The binder covers a largely helical surface of a bacterial anti-sigma factor antagonist, where hydrophobic side chains lie among serines, lysines and neighboring loops.

Target sequence: MKVELIDHDGVIVVSPSGEIDMYSSPELRKQLLSLIKKKTSPIIVALRDVSYIDSSGIATFVEALKRMMPYKGKLKITEIPESIMKIFNFSKLDKVFEMYETIDDAIKS

Starting nanobody (VHH) sequence: QVQLQESGGGLVQPGGSLRLSCAASGSSISNGILGWYRQPPGKQREWVATIAPYGFTIYADSVKGRFAISRDNAKNTVYLQMNDLKPEDTAVYYCNAVVGMGASWGQGTQVTVSS

All structures here are computed, and the binding outcomes are judged from those models rather than measured. Numbering is sequential along each chain and follows no antibody scheme. Mutations are always in the binder, and each round is built on and compared with the best design so far, called the reference.

## Round 1

Problem: Asn31 in CDR1 makes a backbone hydrogen bond with target Ser55. What does Asn31Ala do?

Solution: Predicted binding is about the same, and the reference stays. Alanine only grazes target Ser55, Ser56 and Ala59, while binder Tyr54 gains a hydrogen bond to target Glu63, which may offset the loss.

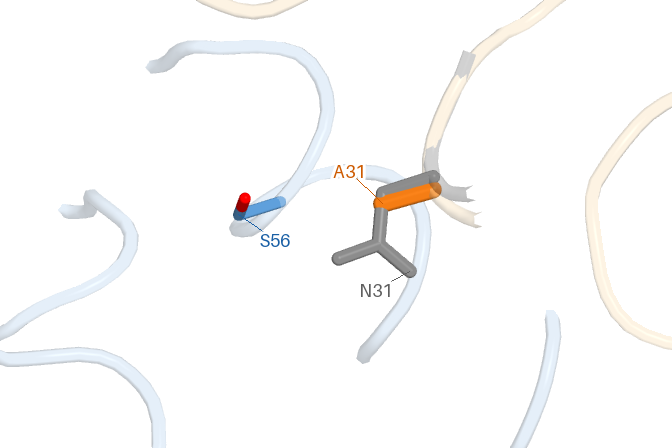
Asn31Ala is shown beside target Ser56, with the old side chain gray, the new one orange and the target blue. The close-ups each come from a single predicted structure, whose polar contacts are dashed; the text goes by what most predictions agree on, which may be fewer bonds.

## Round 2

Problem: In CDR2, Tyr54 touches target Ala59, Val62, Glu63 and Lys66, while binder Ile58 meets target Lys92, Lys95 and Val96. How does Tyr54Gly+Ile58Phe fare?

Solution: Predicted affinity falls, so both are dropped. The binder shifts, glycine makes no lasting contact, and phenylalanine lands against target Val62, Leu65, Lys66 and Val96. Either the missing ring or the added bulk could be responsible.

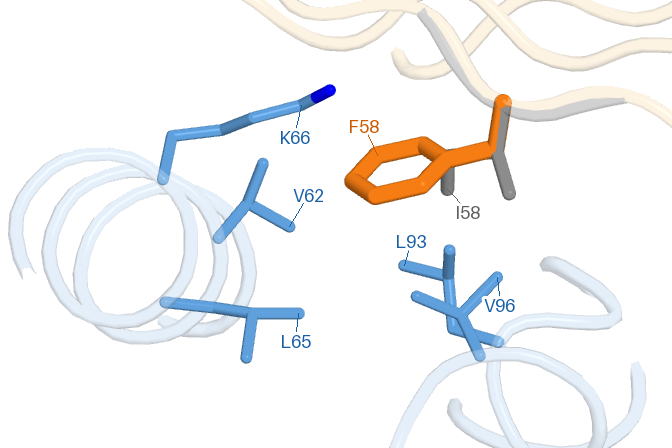
Ile58Phe appears with target Val62, Leu65, Lys66 and Val96, with the old binder laid onto the new pose.

## Round 3

Problem: Binder Ile58 rests against target Lys92, Lys95 and Val96. What follows from the smaller, more polar Ile58Thr?

Solution: Predicted affinity hardly moves, and isoleucine stays. Threonine only brushes the same residues, suggesting that close packing here contributes little in this design.

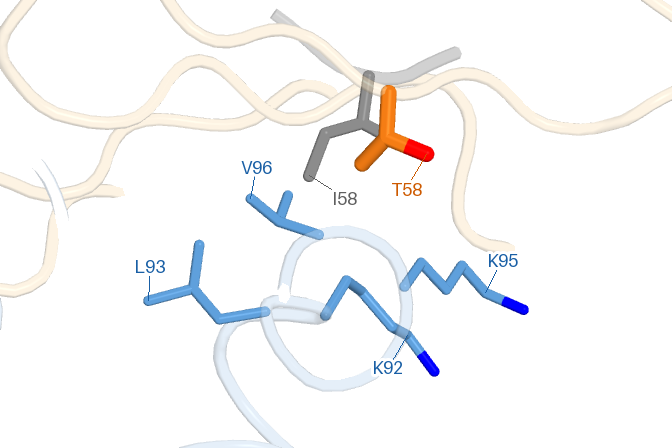
Ile58Thr is drawn with target Lys92, Leu93, Lys95 and Val96.

## Round 4

Problem: Thr50 in CDR2 hydrogen-bonds to the backbone of target Ser91. What happens with Thr50Phe?

Solution: The variant is predicted to bind far worse and is discarded. It cannot be placed reliably on the target, so its contacts are unknown. A large ring with no hydroxyl probably does not fit so near the target's backbone.

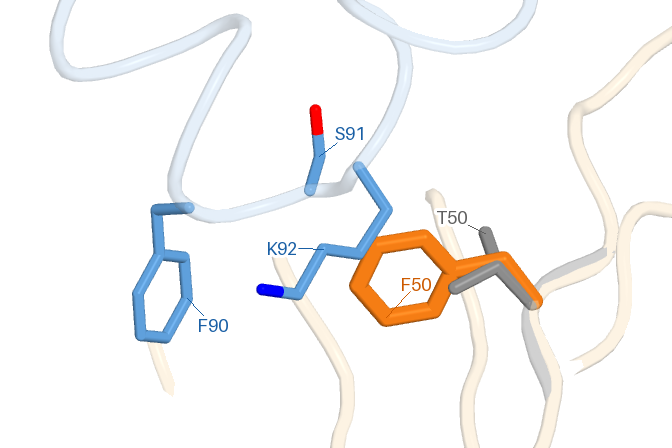
Thr50Phe is laid onto the earlier design's pose beside target Phe90, Ser91 and Lys92.

## Round 5

Problem: Pro53 in CDR2 touches target Ala59, and binder Tyr54 lies along target Ala59, Val62 and Glu63. Does Pro53Thr+Tyr54Phe make a difference?

Solution: Little change in binding is expected, and neither is kept. Both new residues preserve the old contacts, including the backbone hydrogen bond from position 54 to target Lys66. The tyrosine hydroxyl seems dispensable here.

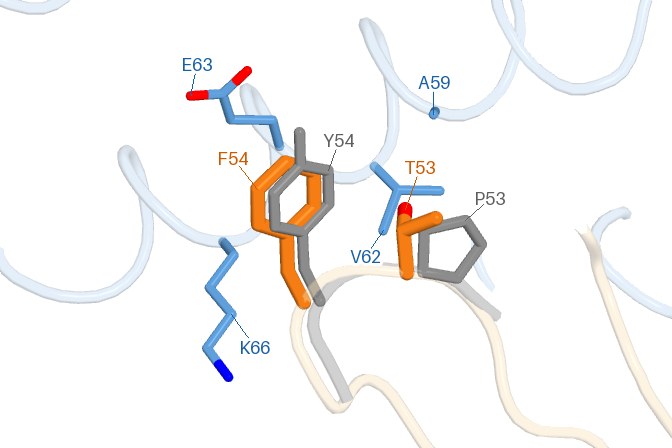
Pro53Thr+Tyr54Phe is shown with target Ala59, Val62, Glu63 and Lys66.

## Round 6

Problem: Val98 in CDR3 sits against target Phe90. What is the effect of Val98Ile?

Solution: Predicted affinity rises, and this becomes the reference. Isoleucine still meets target Phe90, and its extra carbon may fill the space beside the ring more fully. Elsewhere, binder Tyr54 gains a hydrogen bond to target Glu63 and binder Ile58 reaches target Leu93, while binder Ile33 leaves target Ser91.

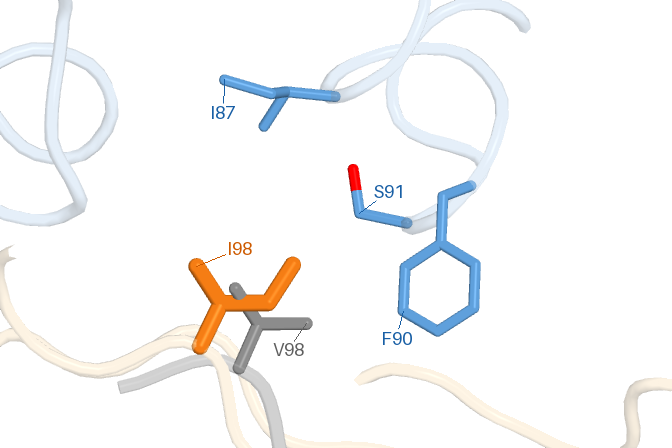
Val98Ile appears beside target Ile87, Phe90 and Ser91.

## Round 7

Problem: Phe56 in CDR2 covers target Val62, Leu65, Lys66, Met69 and Val96, and Gly100 in CDR3 makes a backbone hydrogen bond to target Ser55. How does Phe56Tyr+Gly100Arg compare?

Solution: Predicted binding is weaker, and the reference stands. Arginine keeps the backbone bond, while tyrosine loses target Leu65. A hydroxyl may sit poorly on this greasy patch in this pose, but the mutations' effects cannot be separated.

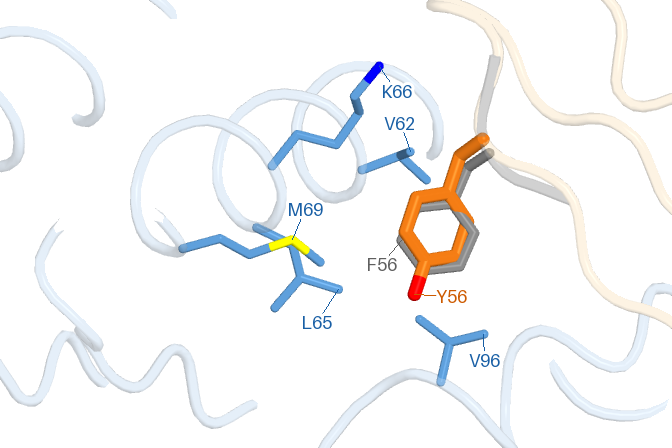
Phe56Tyr is drawn among target Val62, Leu65, Lys66, Met69 and Val96.

## Round 8

Problem: Binder Tyr54 now touches target Ala59 and Glu63 and hydrogen-bonds to the latter. What does Tyr54Gly do alone?

Solution: It is expected to hurt binding and is set aside. Only the backbone bond to target Lys66 survives at this position. Binder Phe56 also loses target Leu65, and binder Ile58 loses target Leu93. The ring probably both covers the helix and steadies CDR2, which flexible glycine cannot do.

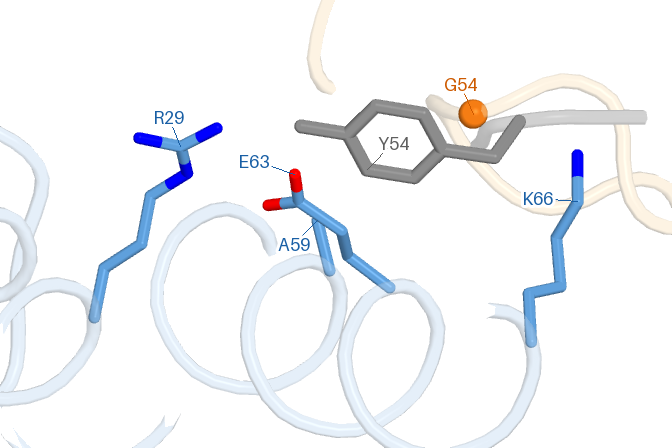
Tyr54Gly is shown with target Arg29, Ala59, Glu63 and Lys66.

## Round 9

Problem: In CDR3, Asn96 leans on target Phe90, and the backbone of binder Gly100 bonds to target Ser55. What comes of Asn96Arg+Gly100Ala?

Solution: The pair is predicted to impair binding and is not kept. Alanine retains the bond, but arginine scarcely meets target Phe90, and binder Met101 loses target Tyr52. A long, charged side chain may suit the phenylalanine's surroundings poorly, though alanine could share the blame.

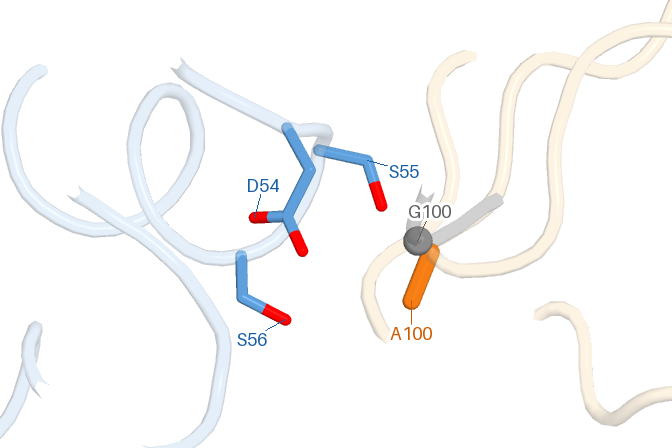
Gly100Ala appears with target Asp54, Ser55 and Ser56.

## Round 10

Problem: Binder Ile98 contacts target Phe90, while its CDR3 neighbor Val99 just brushes target Ser55. What does Ile98Tyr+Val99Gln bring?

Solution: Predicted binding stays level, so the reference is unchanged. Tyrosine hydrogen-bonds to the backbone of target Ile53 and touches target Asp54 and Ile87. Glutamine bonds through its backbone to target Ser55, but binder Gly100 stops doing so. The new contacts seem merely to replace old ones.

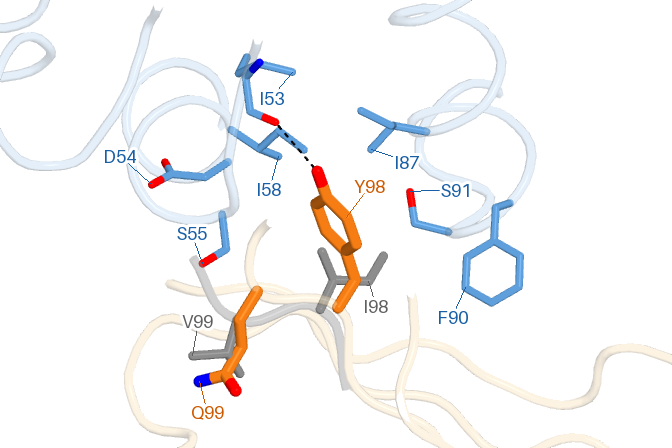
Ile98Tyr+Val99Gln is drawn with target Ile53, Asp54, Ser55, Ile87 and Phe90.

## Round 11

Problem: Ala52 in CDR2 touches target Val62, and binder Gly100 has its backbone bond to target Ser55. How does Ala52Leu+Gly100Arg fare?

Solution: This design is predicted to bind better, and both mutations carry forward. Leucine spans target Val62, Leu93 and Val96, while arginine bonds backbone to backbone with target Ser55. Fuller hydrophobic packing, the backbone pairing or both may outweigh the hydrogen bonds that binder Tyr37 and Thr50 lose in this model.

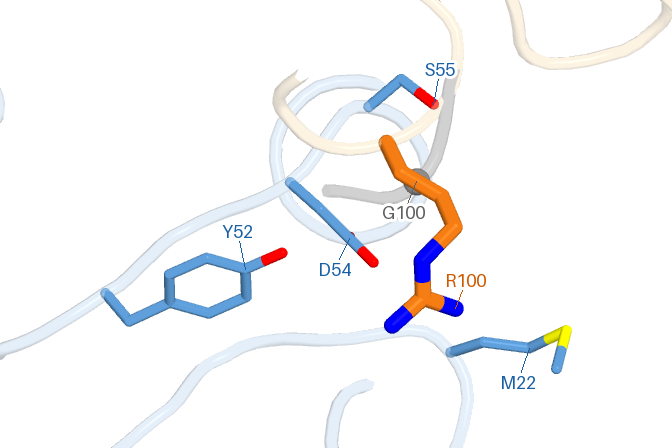
Gly100Arg is shown beside target Met22, Tyr52, Asp54 and Ser55.

## Round 12

Problem: Binder Phe56 lies against target Val62, Leu65, Lys66 and Met69, and Ala103 in CDR3 grazes target Phe90. What happens with Phe56Tyr+Ala103Leu?

Solution: Predicted affinity falls, and the pair is dropped. Leucine settles against target Phe90, but tyrosine contacts only target Met69 and Val96. Reduced coverage of the helix may cost more than leucine adds, although neither mutation is tested alone.

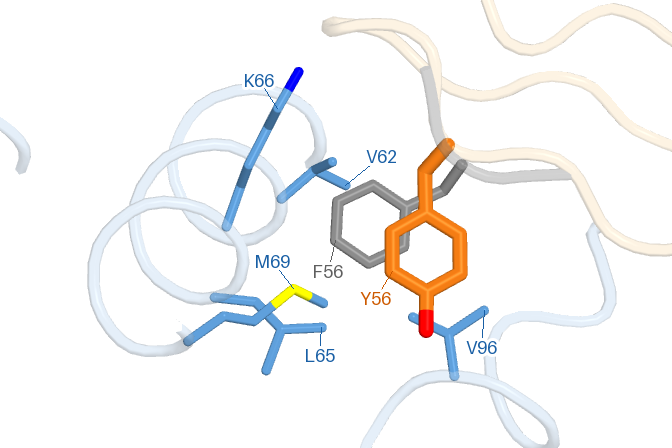
Phe56Tyr appears with target Val62, Leu65, Lys66, Met69 and Val96.

## Round 13

Problem: Binder Pro53 rests on target Ala59. What is the effect of Pro53Ser?

Solution: Predicted binding is stronger, giving a new reference. The pose shifts, and serine meets target Ser55 with a backbone hydrogen bond. Binder Asn31, Gly32 and Ile33 also engage that residue, although binder Leu52 leaves target Val62. Replacing proline frees a backbone NH and relaxes the loop, which may let CDR1 and CDR2 close around target Ser55. Threonine gave no such gain in round 5, so serine's small size or the intervening mutations may matter too.

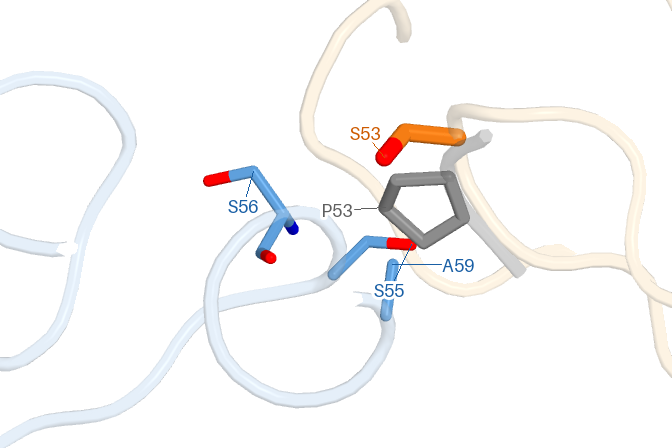
Pro53Ser is drawn with target Ser55, Ser56 and Ala59, with the old binder laid onto the new pose.

## Round 14

Problem: Binder Phe56 now touches target Val62, Lys66 and Val96, while Gly102 in CDR3 has no consistent partner. What does Phe56Tyr+Gly102Gln do?

Solution: Predicted affinity is essentially unchanged, and the reference stays. Tyrosine keeps phenylalanine's contacts, and glutamine finds no stable partner. The hydroxyl seems tolerable when the ring's packing is preserved.

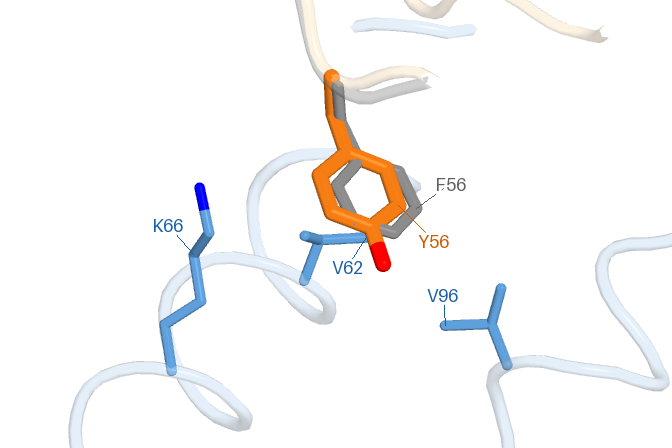
Phe56Tyr is shown against target Val62, Lys66 and Val96.

## Round 15

Problem: Gly32 in CDR1 makes a backbone hydrogen bond to target Ser55, and binder Gly102 remains unengaged. How does Gly32Ala+Gly102Gln compare?

Solution: The pair is predicted to improve binding and joins the reference. Alanine keeps the bond and glutamine makes no lasting contact, so the contacts do not explain the gain. Replacing glycines may stiffen either loop.

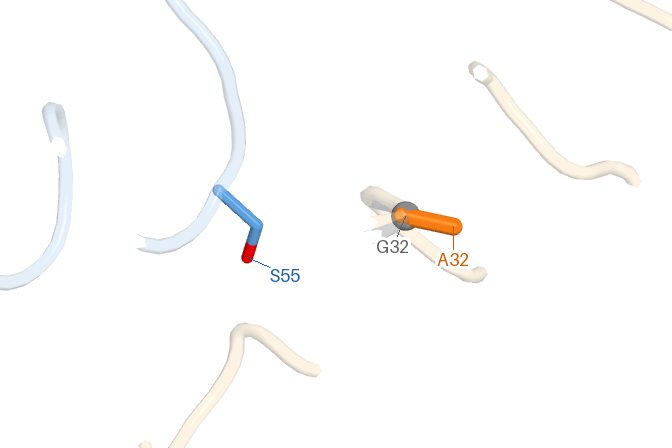
Gly32Ala appears beside target Ser55.

## Round 16

Problem: Ile33 in CDR1 nestles against the target's Ser55 and Ile58. What follows from Ile33Gly?

Solution: Predicted affinity falls sharply, so isoleucine stays. Glycine hardly reaches target Ser55, binder Asn31 loses target Asp54, and the binder's Leu52 and Ile58 both lose target Leu93. Removing the side chain probably leaves a cavity that loosens the surrounding interface.

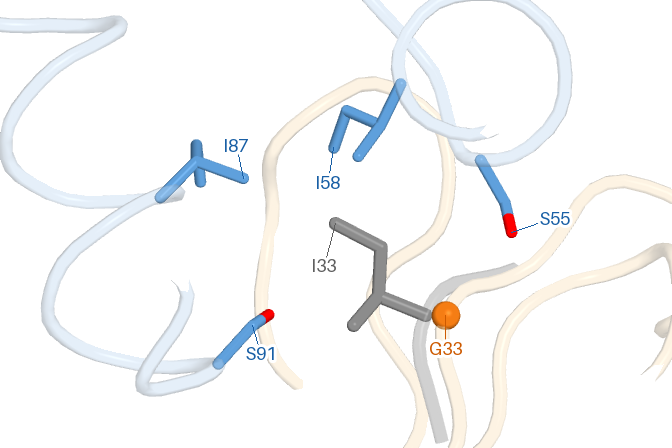
Ile33Gly is drawn with target Ser55, Ile58, Ile87 and Ser91.

## Round 17

Problem: Binder Ile33 touches target Ser55 and Ile58, while the binder's own Ile58 meets target Lys92, Leu93 and Val96. What comes of Ile33Val+Ile58Ser?

Solution: The variant is predicted to bind worse and is dropped. Valine keeps target Ser55 but misses target Ile58, and serine only skims target Val96. Both shorter side chains give up hydrophobic contact, so either could account for the decline.

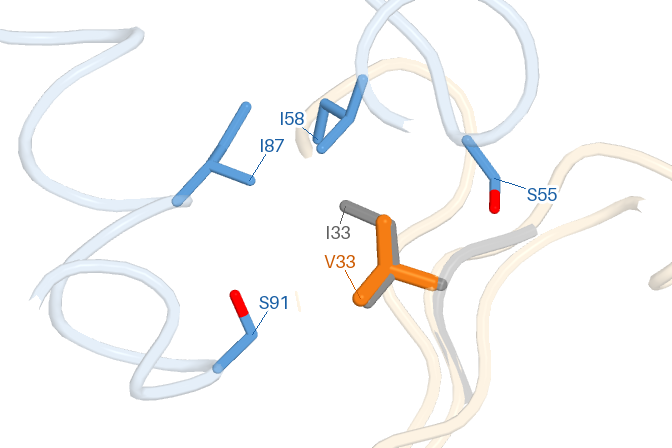
Ile33Val is shown with target Ser55, Ile58, Ile87 and Ser91.

## Round 18

Problem: In the current reference, binder Thr50 again hydrogen-bonds to the backbone of target Ser91. What does Thr50Ile do?

Solution: Predicted binding is much weaker, and threonine stays. Isoleucine touches target Ser91 without the bond, and binder Tyr37, Leu52 and Phe56 lose packing against target Phe90, Leu93 and Val96, respectively. As with phenylalanine, a larger nonpolar group probably crowds a tight polar site.

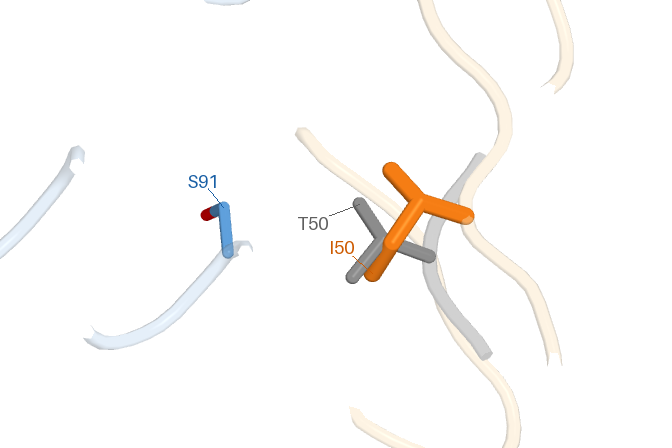
Thr50Ile appears beside target Ser91.

## The final design

The best design overall comes from round 15. It carries Gly32Ala+Ala52Leu+Pro53Ser+Val98Ile+Gly100Arg+Gly102Gln and is predicted to bind far better than the start, with a confidently modelled interface.

Final sequence: QVQLQESGGGLVQPGGSLRLSCAASGSSISNAILGWYRQPPGKQREWVATILSYGFTIYADSVKGRFAISRDNAKNTVYLQMNDLKPEDTAVYYCNAIVRMQASWGQGTQVTVSS

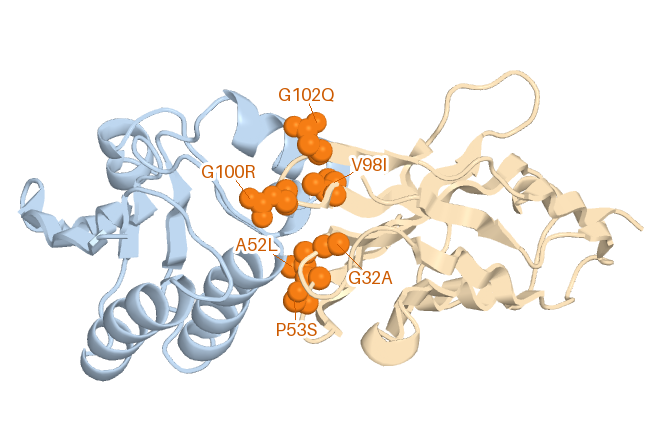
The whole final complex shows the target in pale blue and the binder in pale orange, with side chains that differ from the start as orange spheres.

## What this target wants

The predictions favor a binder that surrounds target Ser55 with hydrogen bonds, largely from the backbone of binder Asn31, Ala32 and Ser53, with small side chains at 32 and 53.

Beside this polar anchor, they favor substantial aliphatic side chains: binder Ile33 and Leu52 against target Ile58, binder Leu52 and Ile58 against target Leu93, and binder Ile98 against target Ile87 and Phe90. Binder Asn96 and the framework's Tyr37 and Trp105 also enclose that phenylalanine, while framework Trp47 lies along target Lys92 and Lys95. Aromatic rings at binder positions 54 and 56 cover the helix from target Ala59 to Lys66, with phenylalanine the safer choice at 56. Binder Arg100 and Met101 cover target Tyr52.

Above all, the predictions favor keeping the small, hydrogen-bonding Thr50 and the full side chain of Ile33 in the binder. They argue against larger nonpolar residues at binder position 50 and against glycine at 33 or 54.